The starting design was a 77-residue minibinder that laid its first two helices against a largely helical face of a bacterial DUF433 domain-containing protein.

Target sequence: MSTASTTSTTYEHVQIDTQGTPIIAGTTMKIVELVMAQMAHGWSPEELHFQHPYLTLGQIHSALAYYWDHKEELDADIERRWQYAEETRRKAGASPLAAKLRSQGLLS

Starting design: MSELQRKNRRVQRAIRRDVRRYVRALRYAGLSEEDAADAQAIIQKLLTVLRTIFQEPYVTEESLLAEDDAADEADDD

Predicted complex (target, then binder):
Amino acid sequence: MSTASTTSTTYEHVQIDTQGTPIIAGTTMKIVELVMAQMAHGWSPEELHFQHPYLTLGQIHSALAYYWDHKEELDADIERRWQYAEETRRKAGASPLAAKLRSQGLLS
Amino acid sequence: MSELQRKNRRVQRAIRRDVRRYVRALRYAGLSEEDAADAQAIIQKLLTVLRTIFQEPYVTEESLLAEDDAADEADDD
Repeated sequence: MSTASTTSTTYEHVQIDTQGTPIIAGTTMKIVELVMAQMAHGWSPEELHFQHPYLTLGQIHSALAYYWDHKEELDADIERRWQYAEETRRKAGASPLAAKLRSQGLLS
Repeated sequence: MSELQRKNRRVQRAIRRDVRRYVRALRYAGLSEEDAADAQAIIQKLLTVLRTIFQEPYVTEESLLAEDDAADEADDD
């Protein structure tokens, strides 16, 4: 019986999860999530490490290398995640509470 | 790459700014119990987005209030 396990890649610290998503091996961290954090903050690999103390520099560098080697695919995933984040923000802003706060000058 | 990076920062900053404003409303605007519950739900959803999508595992209502006050002074010029 095949377990619902990850699939190896040529990157020591990168595996493909059961949904086909690249992750840092042995963690639940998706490569795109680490890359999106780097993009949002302009962090170097060392700063990524300080902000993610449960990861090693080897894991971080392997994830970043994987991203650049698979950039087109991962950028599309990143765009889908931004769309979800923007939609979540939009739904909150469409709420009756948000309308009240805007009328009081407490929300844009 | 720089356009993708710029879009990522823009979305993240917008969400951080919104959470700060909802938190300020929750704590200082004298909301009814019903409106306070709605604000708490919105805050939790947006904090989850920051923690998972933007990988800010340590973000809190308090950290956003403190950080955004300083950033708002710098950004509002």

All structures and binding effects described here were computed rather than measured.

The binder's first helix ran from target Met39 and Trp82, past Arg89, to Leu101 and Leu107. Its second helix returned along target Leu97, Ala92, Thr88 and Ala85, and the following loop reached target His41. Each step applied a set of swaps to the best design so far, initially the starting design.

The first step put aspartate in place of binder Ile15, which lay against target Ala85 and Arg89, and phenylalanine in place of binder Tyr22, which hydrogen-bonded to the backbone of target Ala92. The binder was now predicted to bind far less readily, and the swaps were dropped. No reliable pose emerged. Burying a charge or losing the hydroxyl could have been responsible.

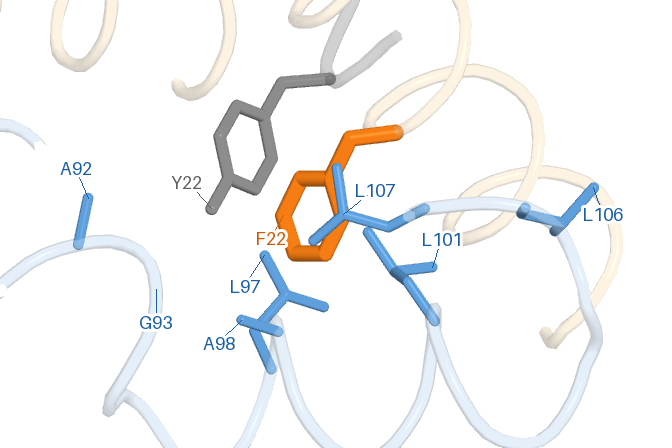
Phenylalanine in place of Tyr22, overlaid on the earlier pose near target Ala92, Leu101 and Leu107, with the old side chain gray, the new one orange and target residues blue. Here and below, any dashes link polar atoms that lie close in one sampled model; the discussion ignores those that don't recur across predictions.

The second step put glutamine in place of binder Asp18, the salt-bridge partner of target Arg89, and phenylalanine in place of binder Ile53, which touched target Met36, Tyr84 and Ala85. Predicted binding worsened sharply, and neither was kept. Gln18 met target Arg89 without the charge pairing, while Phe53 lay against target Arg81 and Tyr84. Either the lost bridge or the bulkier ring may have hurt.

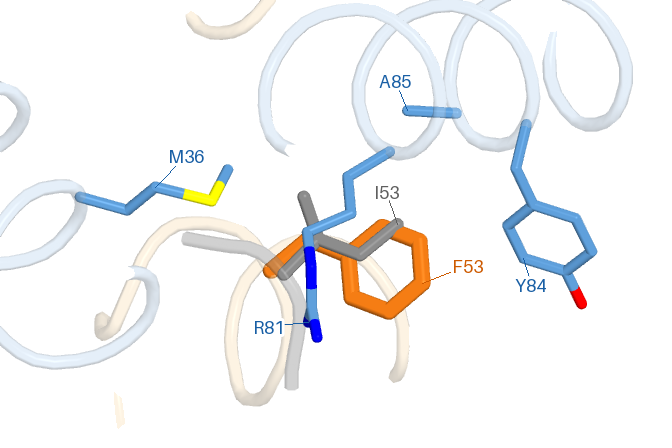
Phenylalanine in place of Ile53, near target Met36, Arg81, Tyr84 and Ala85.

Next came glutamate in place of binder Ile15, beside target Ala85 and Arg89, and histidine in place of binder Glu56, beside target His41. The prediction was much weaker binding than for the best design so far, which stayed. The variant could not be placed with confidence. Both acids tried at position 15 had now accompanied large losses, suggesting that nonpolar packing mattered there despite the nearby arginine.

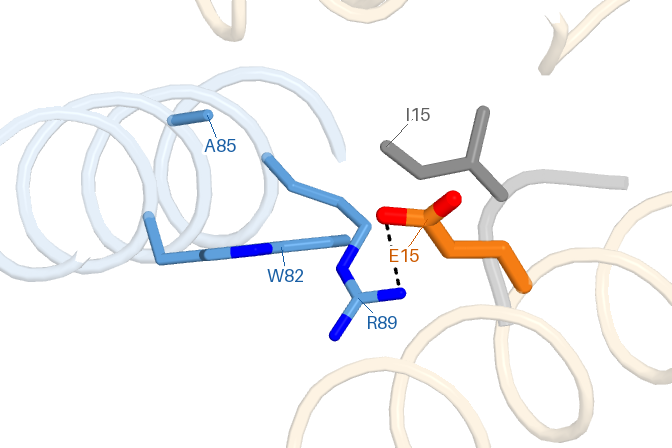
Glutamate in place of Ile15, near target Trp82, Ala85 and Arg89.

The fourth step altered the binder's second helix: serine in place of Asp35, glycine in place of Leu46 and tyrosine in place of Phe54. The originals had, respectively, paired with target Lys100, touched Thr88, and covered Trp82 and Ala85. Calculations indicated that the set strongly disfavored complex formation, and it was discarded. No dependable pose remained. Glycine tends to destabilize helices, but the lost charge or added hydroxyl could also have contributed.

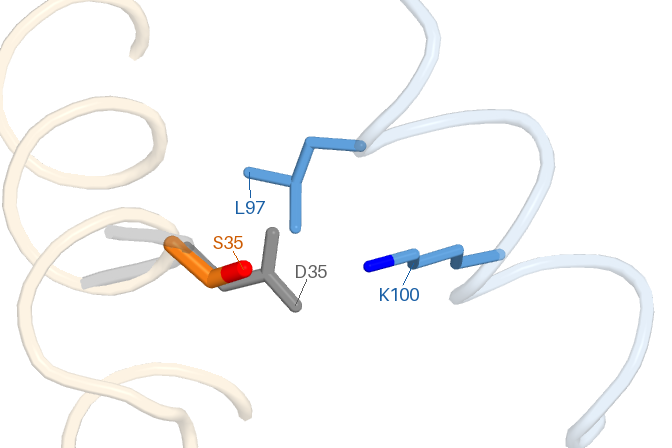
Serine in place of Asp35, overlaid on the earlier pose near target Leu97 and Lys100.

The fifth step gave the binder tryptophan in place of Met1, lysine in place of Arg21 and glutamine in place of Glu56. Met1 had no steady partner, Arg21 met target Leu107 and Ser108, and Glu56 met target His41. The binder was expected to bind about as before, so the swaps were not adopted. Trp1 reached a patch including target Met39 and Trp68, Lys21 preserved its contacts, and Gln56 lost its own. Extra contact evidently did not guarantee a gain.

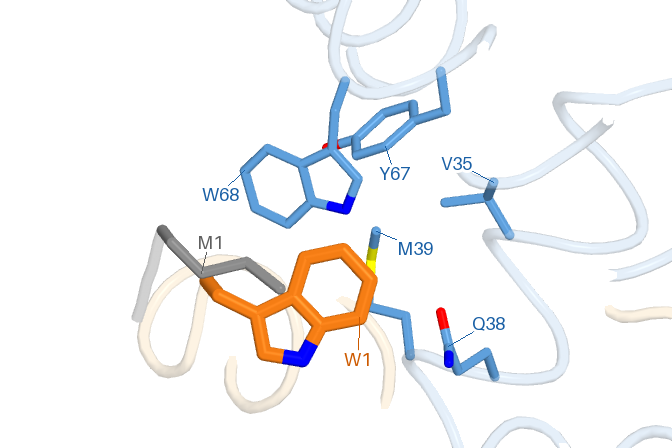
Tryptophan in place of Met1, near target Val35, Gln38, Met39, Tyr67 and Trp68.

The sixth step put leucine in place of binder Lys7, salt-bridged to target Glu79, and glutamate in place of binder Ala29, which grazed target Leu106. Modelled binding held, and neither was retained. Leu7 still lay on target Trp82 and Glu29 rested on target Leu106, so the bridge seemed dispensable in this combination.

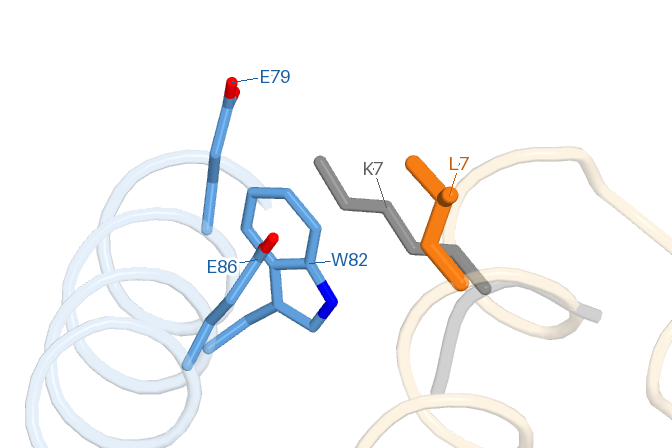
Leucine in place of Lys7, near target Glu79, Trp82 and Glu86.

The binder next received tryptophan in place of Leu46, methionine in place of Gln55 and isoleucine in place of Tyr58. Leu46 had touched target Thr88, Gln55 target Glu33 and Ala37, and Tyr58 nothing consistently. Predicted binding was essentially unchanged, and the best design so far stood. Trp46 moved to target Ala92, Met55 kept target Ala37, and Ile58 stayed free. Gains and losses near the target's tail may have cancelled.

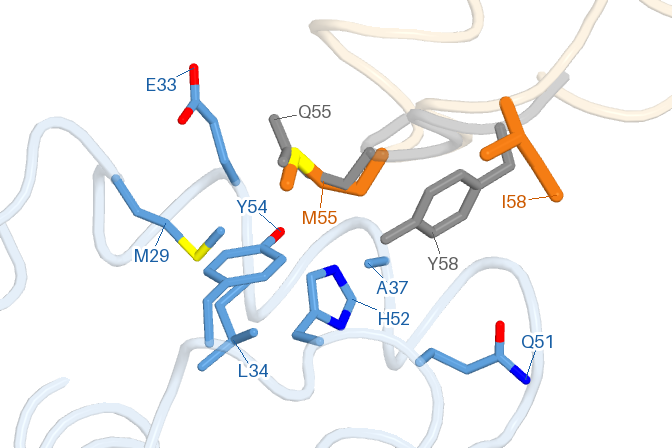
Methionine in place of Gln55 and isoleucine in place of Tyr58, with target Glu33 and Ala37.

The eighth step put serine in place of binder Arg9, which touched target Ala40, and threonine in place of the binder's unengaged Tyr58. Calculations indicated a roughly neutral effect on complex formation, and both were left behind. Neither new residue made lasting contact, suggesting that the originals contributed little.

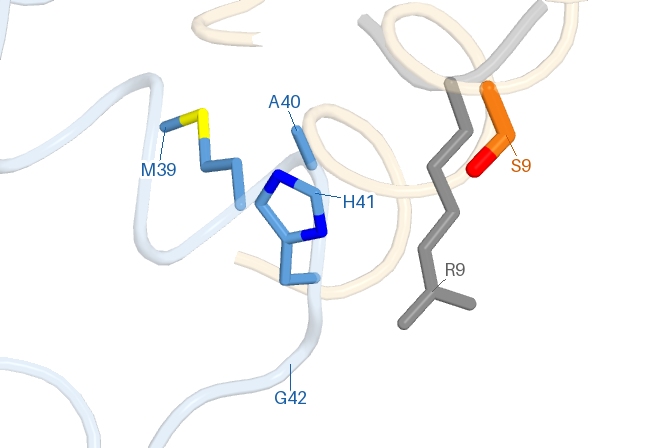
Serine in place of Arg9, near target Met39, Ala40 and His41.

The binder's loop then took serine in place of Gln55 and aspartate in place of Glu56, where it had met target Glu33, Ala37 and His41. The binder was predicted to bind much as before, and the pair was set aside. Ser55 hydrogen-bonded to the backbone of target Glu33 while Asp56 lost contact, perhaps an even trade.

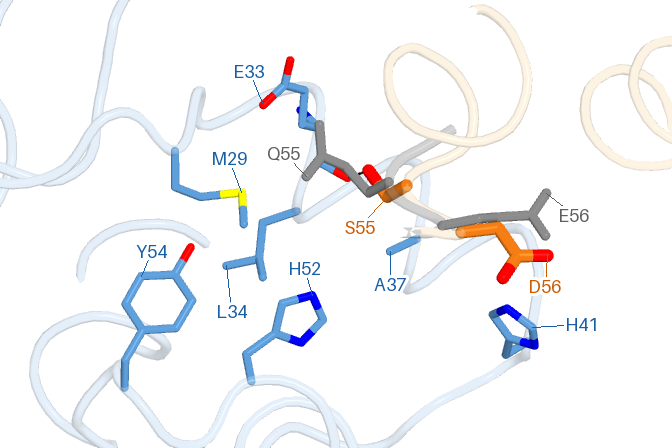
Serine in place of Gln55 and aspartate in place of Glu56, near target Glu33, Ala37 and His41.

The tenth step put histidine in place of binder Arg21, beside target Leu107 and Ser108, and valine in place of binder Leu31, which brushed target Leu101. Computed binding held, and neither went forward. His21 kept only target Leu107 and Val31 had no steady partner, so the hydrogen bond to target Ser108 appeared to matter little.

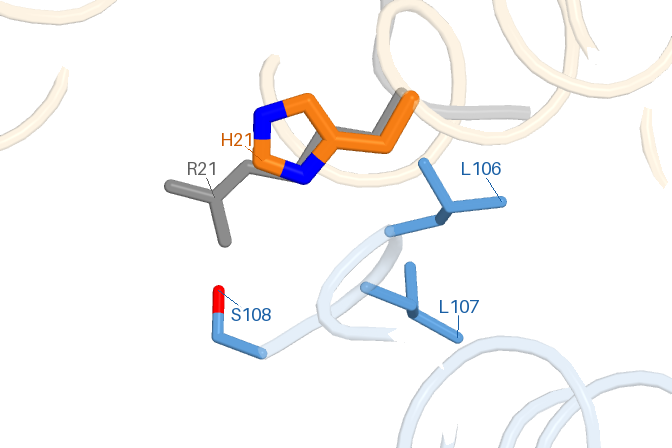
Histidine in place of Arg21, near target Leu106, Leu107 and Ser108.

The eleventh step put tyrosine in place of both binder Leu4, which touched target Met39, Asp75 and Trp82, and binder Lys7, paired with target Glu79. The prediction was about level with the best design so far, which remained. Both rings lay on target Trp82, and Tyr7 hydrogen-bonded to target Glu86, possibly offsetting the lost salt bridge.

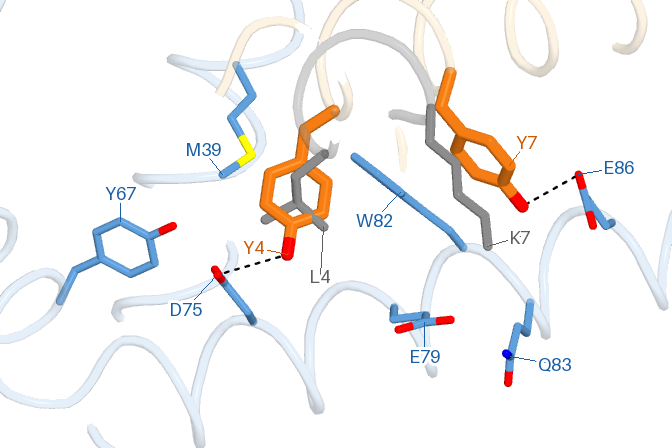
Tyrosine in place of Leu4 and Lys7, near target Met39, Glu79, Trp82 and Glu86.

The twelfth step put serine in place of binder Val11, which rested against target Glu86, and arginine in place of binder Gln12, which touched target Ala40. Calculations indicated that the pair strongly favored complex formation, and this became the best design so far. Ser11 hydrogen-bonded to target Glu86, and Arg12 reached target His41 as well as Ala40. A hydroxyl plausibly suited the carboxylate better than valine's methyl groups had, although neither swap was tested alone.

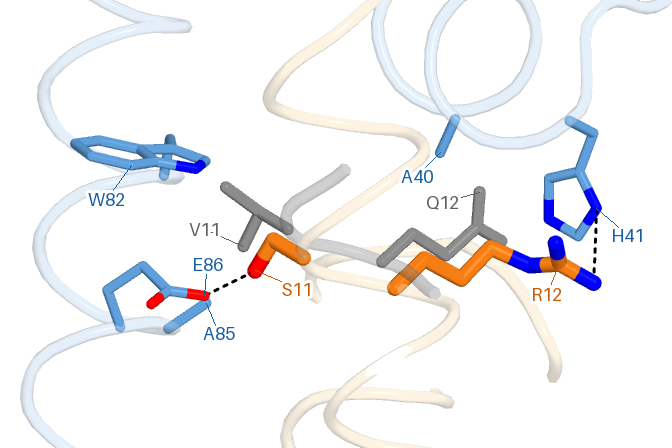
Serine in place of Val11 and arginine in place of Gln12, near target Ala40, His41 and Glu86.

On that background came valine in place of binder Ile15, against target Ala85 and Arg89, and phenylalanine in place of binder Tyr22, hydrogen-bonded to target Ala92. The binder was expected to bind about as readily, and neither was kept. Val15 retained target Arg89, while Phe22 nestled among target Ala92, Ala98, Leu101 and Leu107. The hydroxyl thus seemed dispensable, pointing to Asp15 as the likelier problem in the first step.

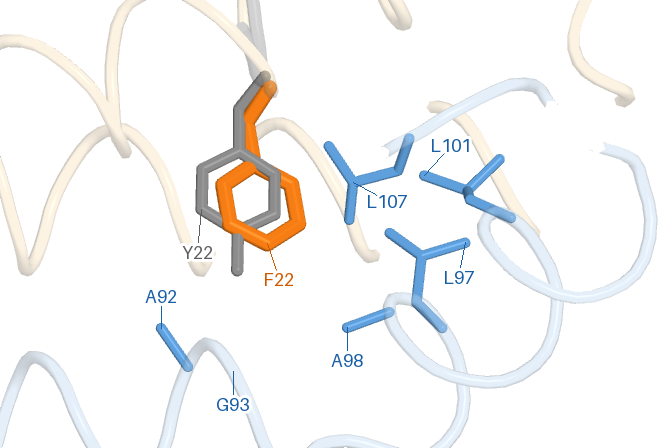
Phenylalanine in place of Tyr22, near target Ala92, Ala98, Leu101 and Leu107.

The fourteenth step put threonine in place of binder Phe54, by then against target Met36, Ala40 and Ala85, and glutamate in place of binder Ala66, off the interface in the third helix. Predicted binding worsened, and both were rejected. Thr54 kept a backbone hydrogen bond to target His41 but covered only target Ala40. Lost nonpolar packing was the likelier cause, though Glu66, without steady contact, could have acted indirectly.

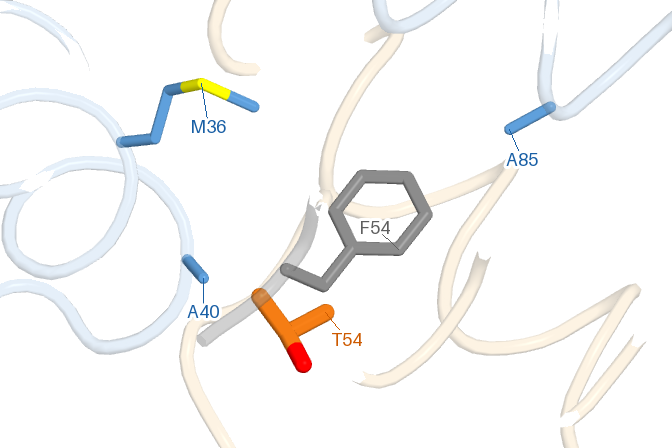
Threonine in place of Phe54, near target Met36, Ala40 and Ala85.

The fifteenth step gave the binder isoleucine in place of Asn8, leucine in place of Arg12 and alanine in place of Glu56. Asn8 had touched target Trp82, Arg12 target Ala40 and His41, and Glu56 that same histidine. Computed binding improved on the best design so far, and all three were carried forward. Ile8 settled among target Met36, Met39, Ala40, Ile78 and Trp82, while Leu12 kept target Ala40 and Ala56 only skimmed target His41. Filling that hydrophobic pocket probably helped, but the credit belonged to the set.

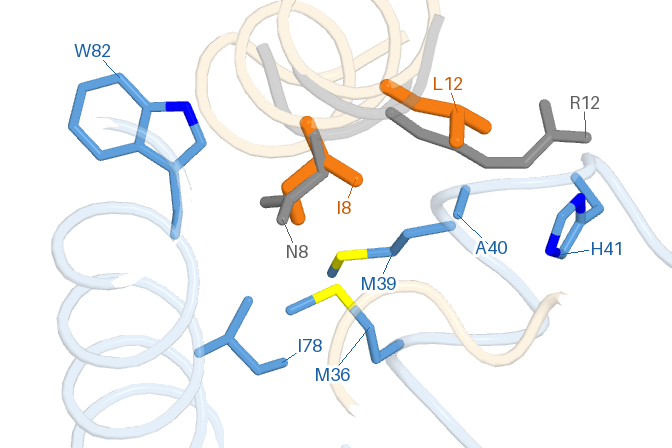
Isoleucine in place of Asn8 and leucine in place of Arg12, near target Met36, Met39, Ala40, Ile78 and Trp82.

The sixteenth step put lysine in place of binder Ala14, against target Arg89, and phenylalanine in place of binder Leu46, against target Thr88. Calculations indicated little effect on complex formation, and the pair was not retained. Phe46 spread over target Thr88, Arg89 and Ala92, but Lys14 brought a like charge near the arginine, perhaps cancelling any benefit.

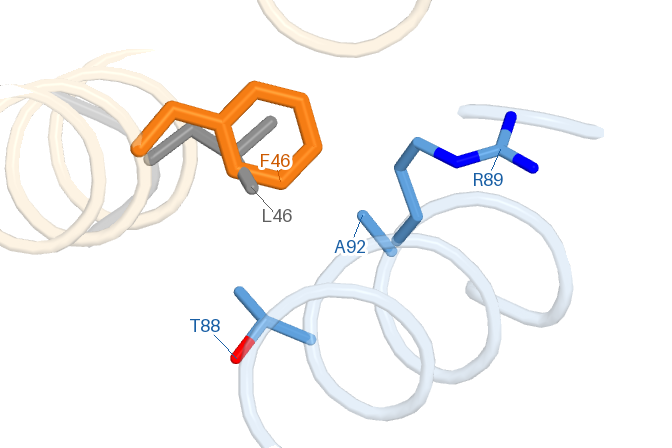
Phenylalanine in place of Leu46, near target Thr88, Arg89 and Ala92.

The best design overall came from the fifteenth step and differed from the start by Ile8, Ser11, Leu12 and Ala56. It was predicted to bind far better than the start, with a confidently modelled interface.

Final design: MSELQRKIRRSLRAIRRDVRRYVRALRYAGLSEEDAADAQAIIQKLLTVLRTIFQAPYVTEESLLAEDDAADEADDD

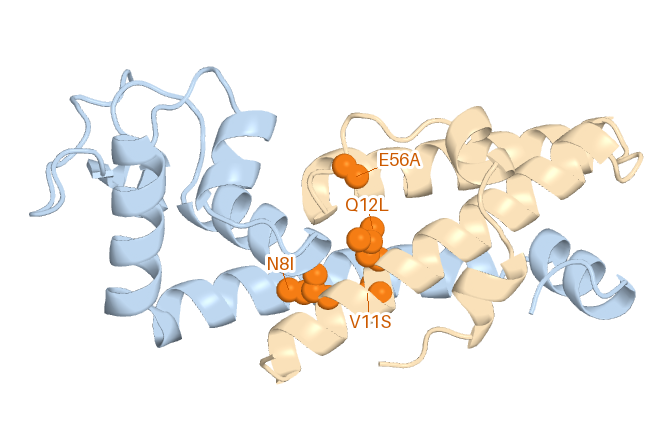
The final complex, with the target pale blue, the binder pale orange and side chains that differ from the start as orange spheres.

Against this target, the predictions favored nonpolar packing with a few well-placed polar groups. On the binder's first helix, that meant isoleucine at position 8 for the pocket beside target Trp82, a small hydrogen-bond donor at 11 for target Glu86, and a branched nonpolar residue at 15. The best designs also had arginine or leucine at 12 over target Ala40, aspartate at 18 for target Arg89, and an aromatic ring at 22 for target Leu101 and Leu107. On the binder's second helix, they retained Asp35 opposite target Lys100, a sizeable hydrophobic residue at 46, Ile53 and Phe54. Binder positions 7, 9, 21, 55 and 58 tolerated change.

The predictions argued most consistently against an acid at binder position 15. Less certainly, since each was tried only alongside other swaps, they disfavored removing the charge at 18 or 35, glycine at 46, phenylalanine at 53, and threonine or tyrosine at 54.